Fitting a nanobody to a bacterial NIPSNAP domain

The binder covers a patch of a bacterial NIPSNAP domain-containing protein where a helix lies beside strands, a surface that mixes hydrophobic and charged side chains.

The target sequence is: MKRKMYATVRRYEGVLDPEDAAKKVDKIFVPLVSALPGFVEYYWISLGGGSMMSITIFKTLSDAVVANEKSRTWVNEHMNLGLAPSIRIEAGQIVAYKGT

The starting nanobody is: QVQLQESGGGLVQAGGSLRLSCAASGTTYRIDIFGWYRQAPGKERELVAGILRDGSADYADSVKSRFTISRDNAKNTVYLQMNSLKPEDTAVYYCAAEIFYPRDVRYWGQGTQVTVSS

Predicted starting complex, target first:
């Protein structure tokens, strides 16, 4: 029986400098979020044209809620707060998956 | 202004039950995550149970099988059924609501006291 896991998906539009955003996420945010209890995986995804997406996976809903708070704070500080820094957020239980 | 109003707290003997309710008002946006937190004197506030829009729920180990969280999305209301209460469950219980759109914000209620006597 697979363990319950929880994903939060964030879609970002209007990212002015996608390469700079990726560097900041990789160097600063990934170490922060991966150190949190219950961390499973994190993806920062280029969608083109200033569109980006993140997927954050945690073992429990409680751990995901804590991670969401850290994400909210970090995004407000680093992704140009005057632009729609996060347009769409969805959170859900992972009900099917396969990893390697 | 989003407001969360808890009710249902009180004094109960060990082994007893209580049902907490929390109604959210002042918003037309969906509430993505409801949570119940508790804080005992001298301790940090801790998440006791959380529930997603589809009813998927998760619990702290200390309350699993004894507590059940549920929500009524039409009423913007979350519930916590607390069974087999222990003195260690004594705390102020807080409702929290996370609303992702249009701004990702968590809102807190004022809290309701639960006291479990031995």
């Amino acid at each position: 029986m697979k363990r319950k896991m929880y994903a939060t998906v964030r879609r970002y539009e209007g990212v002015l400098d996608p390469e700079d955003a990726a560097k900041k996420v990789d160097k600063i945010f990934v170490p922060l979020v991966s150190a949190l209890p219950g961390f499973v995986e994190y993806y920062w995804i280029s969608l083109g044209g200033g569109s980006m997406m993140s997927i954050t996976i945690f073992k429990t809903l409680s751990d995901a809620v804590v991670a969401n708070e850290k994400s909210r704070t970090w995004v407000n500080e680093h992704m140009n707060l005057g632009l729609a820094p996060s347009i769409r957020i969805e959170a859900g239980q992972i009900v099917a998956y396969k990893g390697t | 202004q989003v407001q969360l109003q808890e009710s249902g707290g009180g004094l109960v003997q060990a082994g007893g039950s209580l049902r907490l309710s929390c109604a959210a008002s002042g918003t037309t946006y969906r509430i993505d995550i409801f949570g119940w937190y508790r804080q005992a004197p001298g301790k940090e506030r801790e998440l006791v149970a959380g529930i997603l829009r589809d009813g998927s729920a998760d619990y702290a180990d200390s309350v699993k099988s004894r507590f059940t969280i549920s929500r009524d999305n039409a009423k913007n209301t979350v519930y916590l059924q607390m069974n087999s209460l222990k003195p260690e469950d004594t705390a102020v219980y807080y409702c929290a609501a996370e609303i992702f759109y249009p701004r990702d914000v968590r809102y807190w209620g004022q809290g309701t006291q639960v006291t479990v006597s031995s």

Numbering runs sequentially along each chain and follows no antibody scheme. All structures and binding changes here are computed predictions, not observations. Each candidate makes one edit to the binder and is compared with the reference, the best design so far.

Problem. D104 in CDR3 forms a salt bridge with the target's R72 and rests against R72 and I89. Is the D104S candidate predicted to be a weaker or stronger partner?

Solution. Weaker, it appears. Serine hydrogen-bonds to R72 but gives up the salt bridge and the I89 contact, so the acid probably suits this basic spot better.

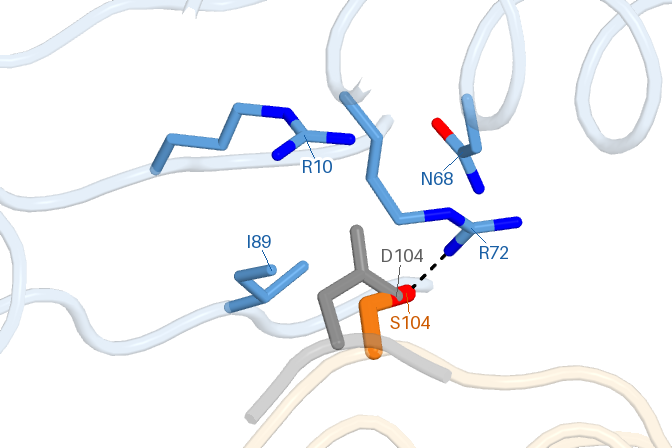
D104S near the target's R10, N68, R72 and I89, with the old side chain gray, the new one orange and target residues blue. Throughout, dashed lines are the polar contacts of just the one model drawn; the description keeps to bonds found in a majority of the models.

Problem. S56 in CDR2 touches and hydrogen-bonds to the target's Q93. Would S56R be expected to bind less well than the reference?

Solution. No, it is predicted to bind better, and becomes the reference. Arginine lies against Q93 without the hydrogen bond; its longer chain may cover more surface.

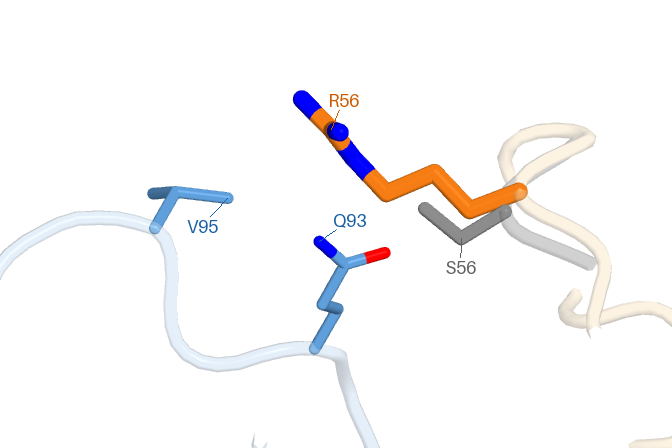
S56R beside the target's Q93 and V95.

Problem. F100 in CDR3 sits on the target's I89 and A91. Will predicted binding be less tight after F100E?

Solution. Yes, far less tight, and no reliable bound arrangement emerges. A charged group is probably a poor substitute for a ring on this hydrophobic patch.

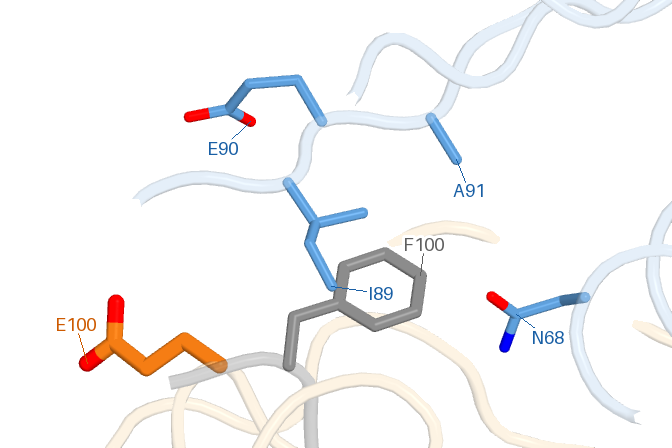
F100E laid onto the earlier pose, near the target's I89, E90 and A91.

Problem. R30 in CDR1 forms a salt bridge with the target's E90. Which word fits the predicted binding of R30K, stronger or weaker?

Solution. Neither; about equal, so the reference stays. Lysine makes no lasting contact, and the binder's R106 loses a hydrogen bond to the target's V65 backbone. The R30 salt bridge seems dispensable.

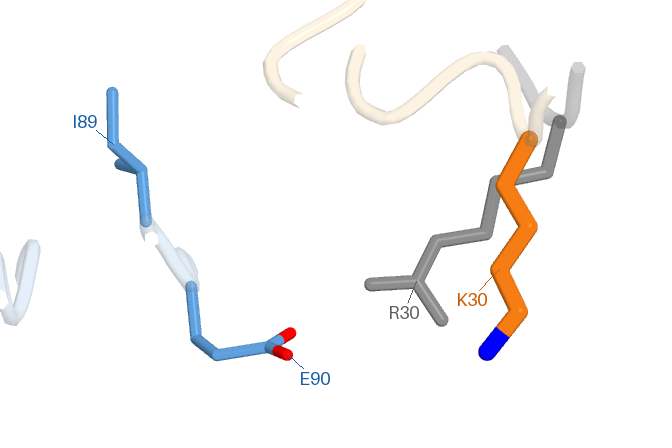
R30K near the target's I89 and E90.

Problem. D58 in CDR2 nestles against the target's Y6 and L61 and hydrogen-bonds to the L61 backbone. Is D58S a weaker or stronger partner in the model?

Solution. Much weaker, it appears. Serine still touches L61 but loses Y6 and the hydrogen bond, probably because it is too short.

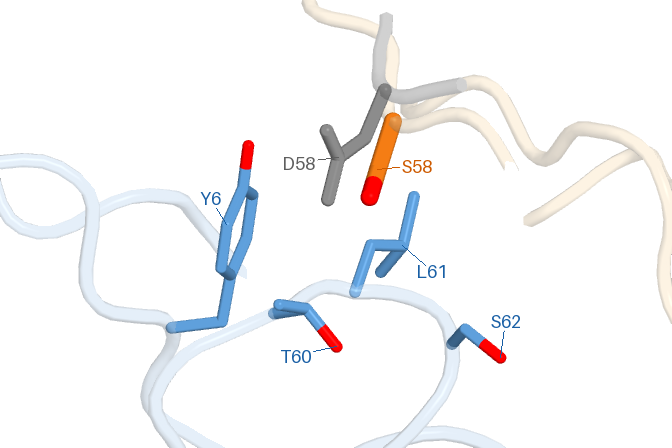
D58S among the target's Y6, T60, L61 and S62.

Problem. G50 in CDR2 only grazes the target's L61. Would G50Y be expected to bind less well than the reference?

Solution. Yes, far less well, with no dependable placement on the target. There may be no room for a ring here.

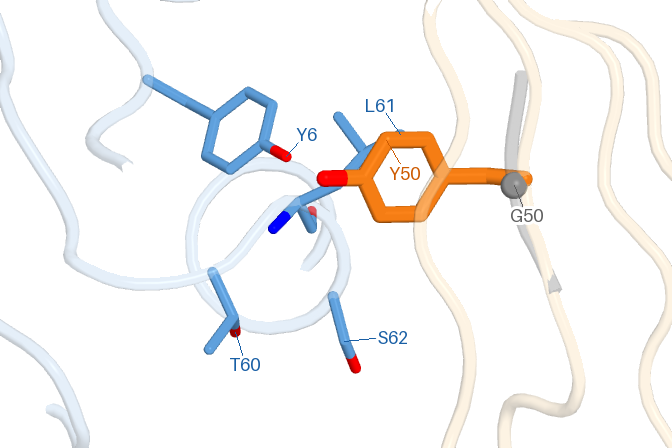
G50Y laid onto the earlier pose, near the target's Y6, L61 and S62.

Problem. R56 lies against the target's Q93. Will the modelled complex be less tight after R56P?

Solution. Yes, much less tight. Proline still touches Q93, but the binder's D58 loses contact with the target's Y6. Proline's rigid backbone may distort CDR2.

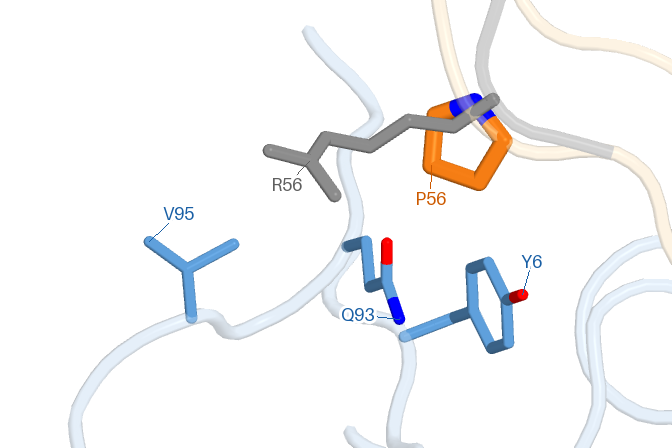
R56P with the target's Y6, Q93 and V95.

Problem. R53 in CDR2 forms a salt bridge with the target's E90. Is the predicted binding of R53Y stronger or weaker?

Solution. Weaker. Tyrosine finds no stable contact, and although the binder's F100 now touches E90, its R30 loses the salt bridge there. With R30K tolerated, R53 looks like the more important partner for this acid.

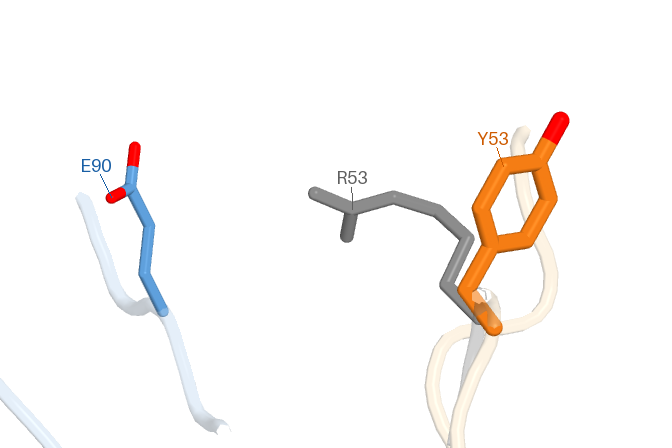
R53Y near the target's E90.

Problem. R106 in CDR3 forms a salt bridge with the target's E69, hydrogen-bonds to the V65 backbone and sits near the like-charged R72. Is R106I a weaker or stronger partner, as computed?

Solution. Weaker, it appears. Isoleucine merely brushes V65 and R72. Losing the polar contacts probably outweighs any relief from repulsion.

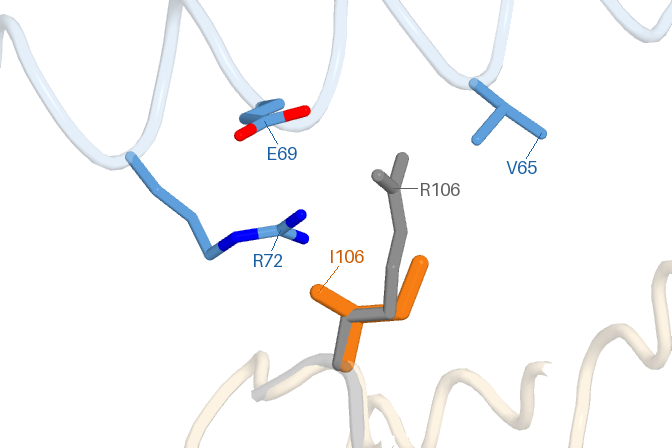
R106I near the target's V65, E69 and R72.

Problem. E98 in CDR3 hydrogen-bonds to the target's N68 and forms a salt bridge with R72. Would E98R be expected to bind less well than the reference?

Solution. Yes, far less well. The binder adopts a different pose, with arginine touching the target's P18 and pairing with E19. A long, positive side chain beside R72 may make the original pose unfavorable.

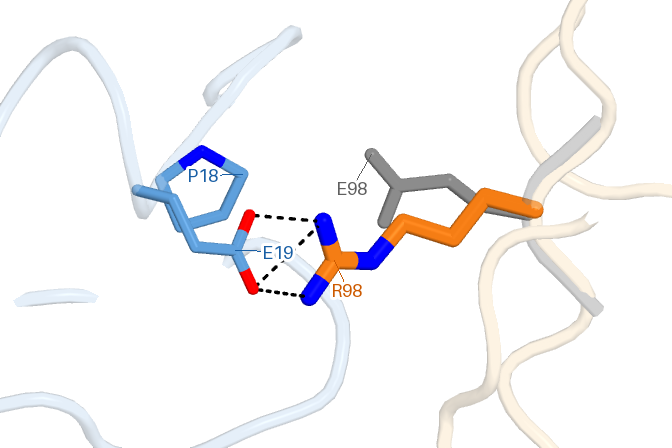
E98R near the target's P18 and E19, with the old binder laid onto the new pose.

Problem. V105 in CDR3 makes only glancing contact with the target's R72. Will predicted binding be less tight after V105A?

Solution. No, tighter, and this candidate becomes the reference, keeping S56R. Alanine also just skims R72, so the contacts do not explain the gain.

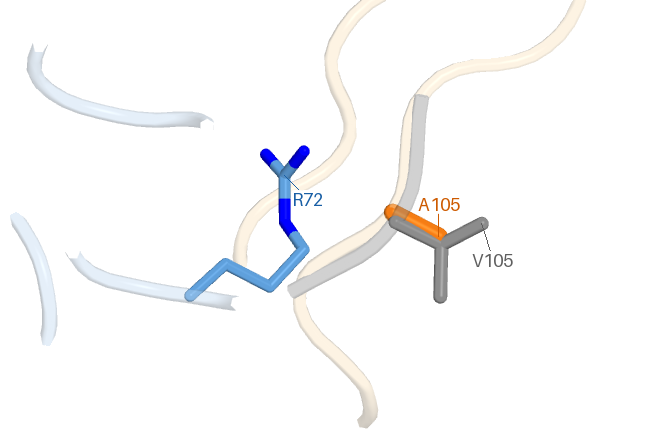
V105A near the target's R72.

Problem. In this reference, E98 still forms its salt bridge with the target's R72. Which describes the predicted binding of E98I, stronger or weaker?

Solution. Stronger, and the edit joins the reference. Isoleucine settles on the target's V65, while the binder's I33, F100 and D104 gain contacts with the target's L61, E90 and N68, respectively. A hydrophobic fit on the helix seems worth more than this salt bridge.

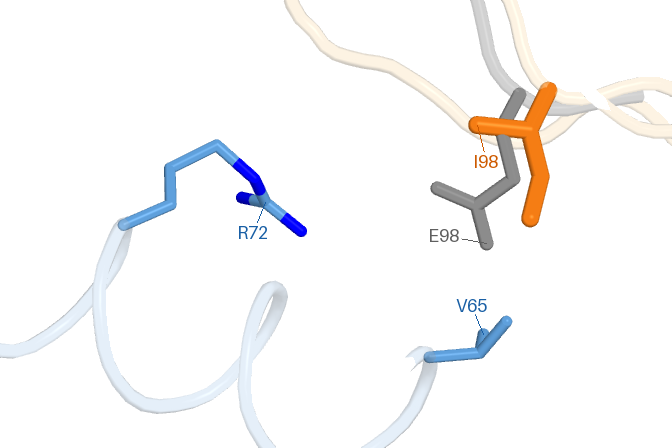
E98I with the target's V65 and R72.

Problem. D58 still touches the target's Y6 and L61 and hydrogen-bonds to the L61 backbone. Is D58V predicted to be a weaker or stronger partner?

Solution. Much weaker, it appears, with no convincing bound pose. Valine's side chain cannot hydrogen-bond; taken with D58S, this suggests that aspartate's reach and polarity both matter.

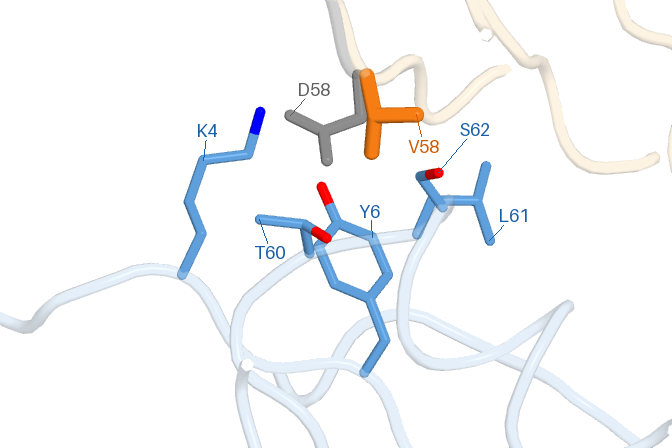
D58V laid onto the earlier pose, near the target's K4, Y6 and L61.

Problem. G50 has only its faint contact with the target's L61. Would G50I be expected to bind less well than the reference?

Solution. Yes, far less well. Isoleucine presses on the target's L61, S62 and V65, and some contacts form elsewhere, but the binder's I33, L52 and R56 lose their packing on the target's L61, Q93 and V95, respectively. Bulk here probably wedges the surfaces out of register.

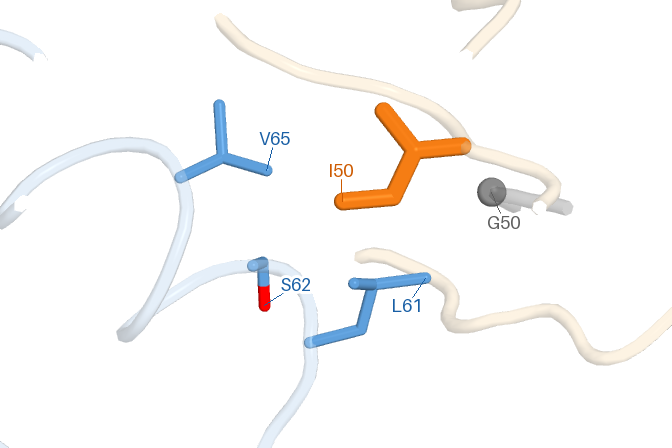
G50I with the target's L61, S62 and V65.

Problem. I98 rests on the target's V65. Will the modelled complex be less tight after I98Y?

Solution. Yes, less tight. Tyrosine keeps V65 and adds packing and a hydrogen bond with the target's E69, but the binder's I33 loses the target's L61. The ring may be too large for a close fit.

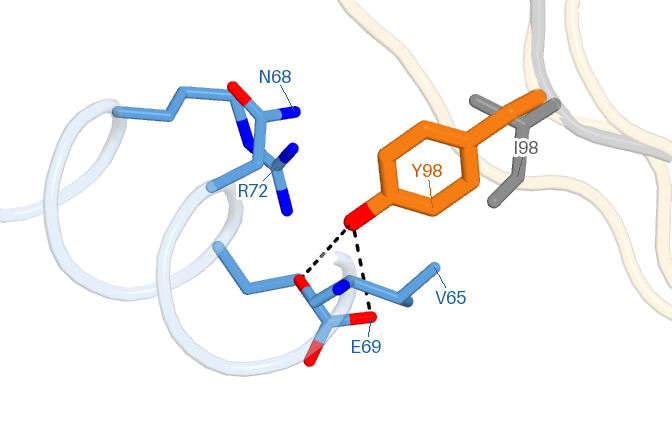
I98Y near the target's V65, N68, E69 and R72.

Problem. R106 retains its salt bridge with the target's E69. Is the predicted binding of R106Y stronger or weaker?

Solution. Much weaker. Tyrosine hydrogen-bonds to the target's N68 and lies against E69 and R72, but the binder's D104 loses its R72 salt bridge, and its I33 and F100 lose contacts too. As with isoleucine, the missing charge probably hurts, and the ring may also disturb its neighbors.

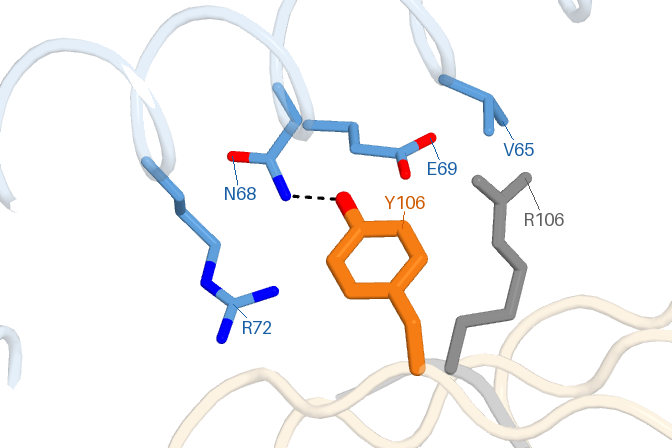
R106Y near the target's V65, N68, E69 and R72.

Problem. A105 has no persistent contact with the target. Is A105P a weaker or stronger partner in the model?

Solution. Much weaker, it appears. Proline makes no lasting contact either, and the binder's I33 loses the target's L61. The effect is probably indirect, through the shape of CDR3.

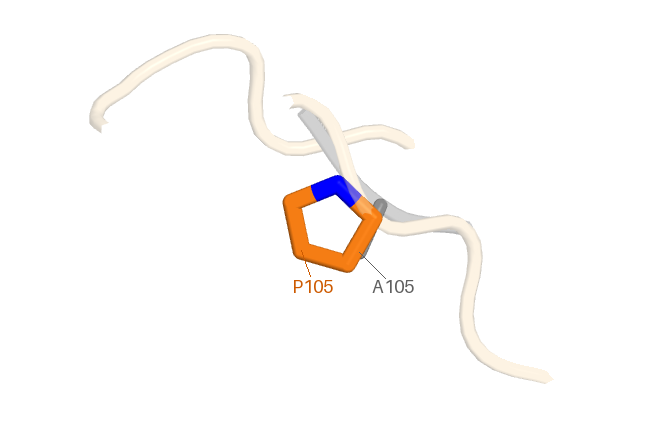
A105P, with no target residue close enough to be drawn.

Problem. F100 lies across the target's I89, E90 and A91. Would F100Y be expected to bind less well than the reference?

Solution. Yes, less well. Tyrosine keeps I89 and A91 but trades E90 for N68, and the binder's A57 loses a backbone hydrogen bond to the target's K4. The added hydroxyl may shift the ring on a patch that prefers nonpolar groups.

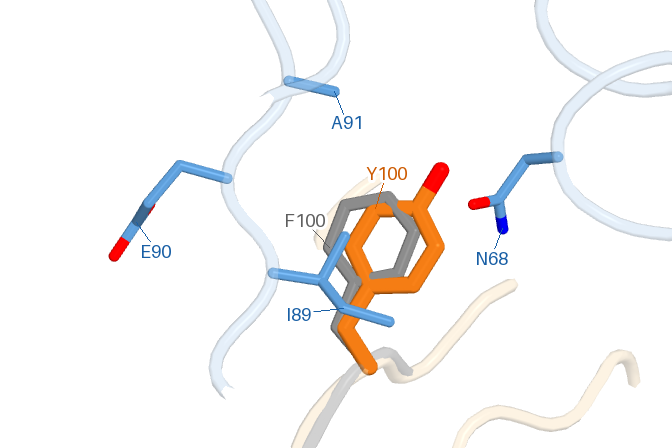
F100Y with the target's N68, I89, E90 and A91.

The best design overall carries S56R, E98I and V105A. It is predicted to bind far better than the starting nanobody, with a confidently modelled interface.

Its sequence is: QVQLQESGGGLVQAGGSLRLSCAASGTTYRIDIFGWYRQAPGKERELVAGILRDGRADYADSVKSRFTISRDNAKNTVYLQMNSLKPEDTAVYYCAAIIFYPRDARYWGQGTQVTVSS

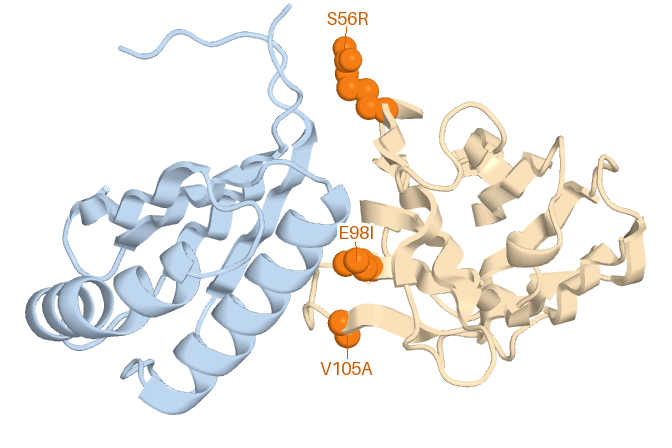
The final complex, with the target pale blue, the binder pale orange and the side chains that differ from the start as orange spheres.

For this target, the predictions favor close hydrophobic packing supported by selected charge pairs. The binder's phenylalanine at 100 covers the target's I89 and A91, and a moderately sized hydrophobic residue, isoleucine at 98, suits the target's V65. In CDR2, they favor aspartate at 58 against the target's Y6 and L61, glycine at 50, and arginine at 56 along the target's Q93 and V95. The charge pairs to keep are the binder's D104 with the target's R72, R53 with the target's E90, and R106 with the target's E69. Alanine is preferred at binder position 105, while 30 tolerates lysine.

In the binder, the predictions argue against bulk at 50, proline at 56 or 105, arginine or tyrosine at 98, and added polarity at 100. New contacts at an edited position are no guarantee of better predicted binding when others are lost elsewhere.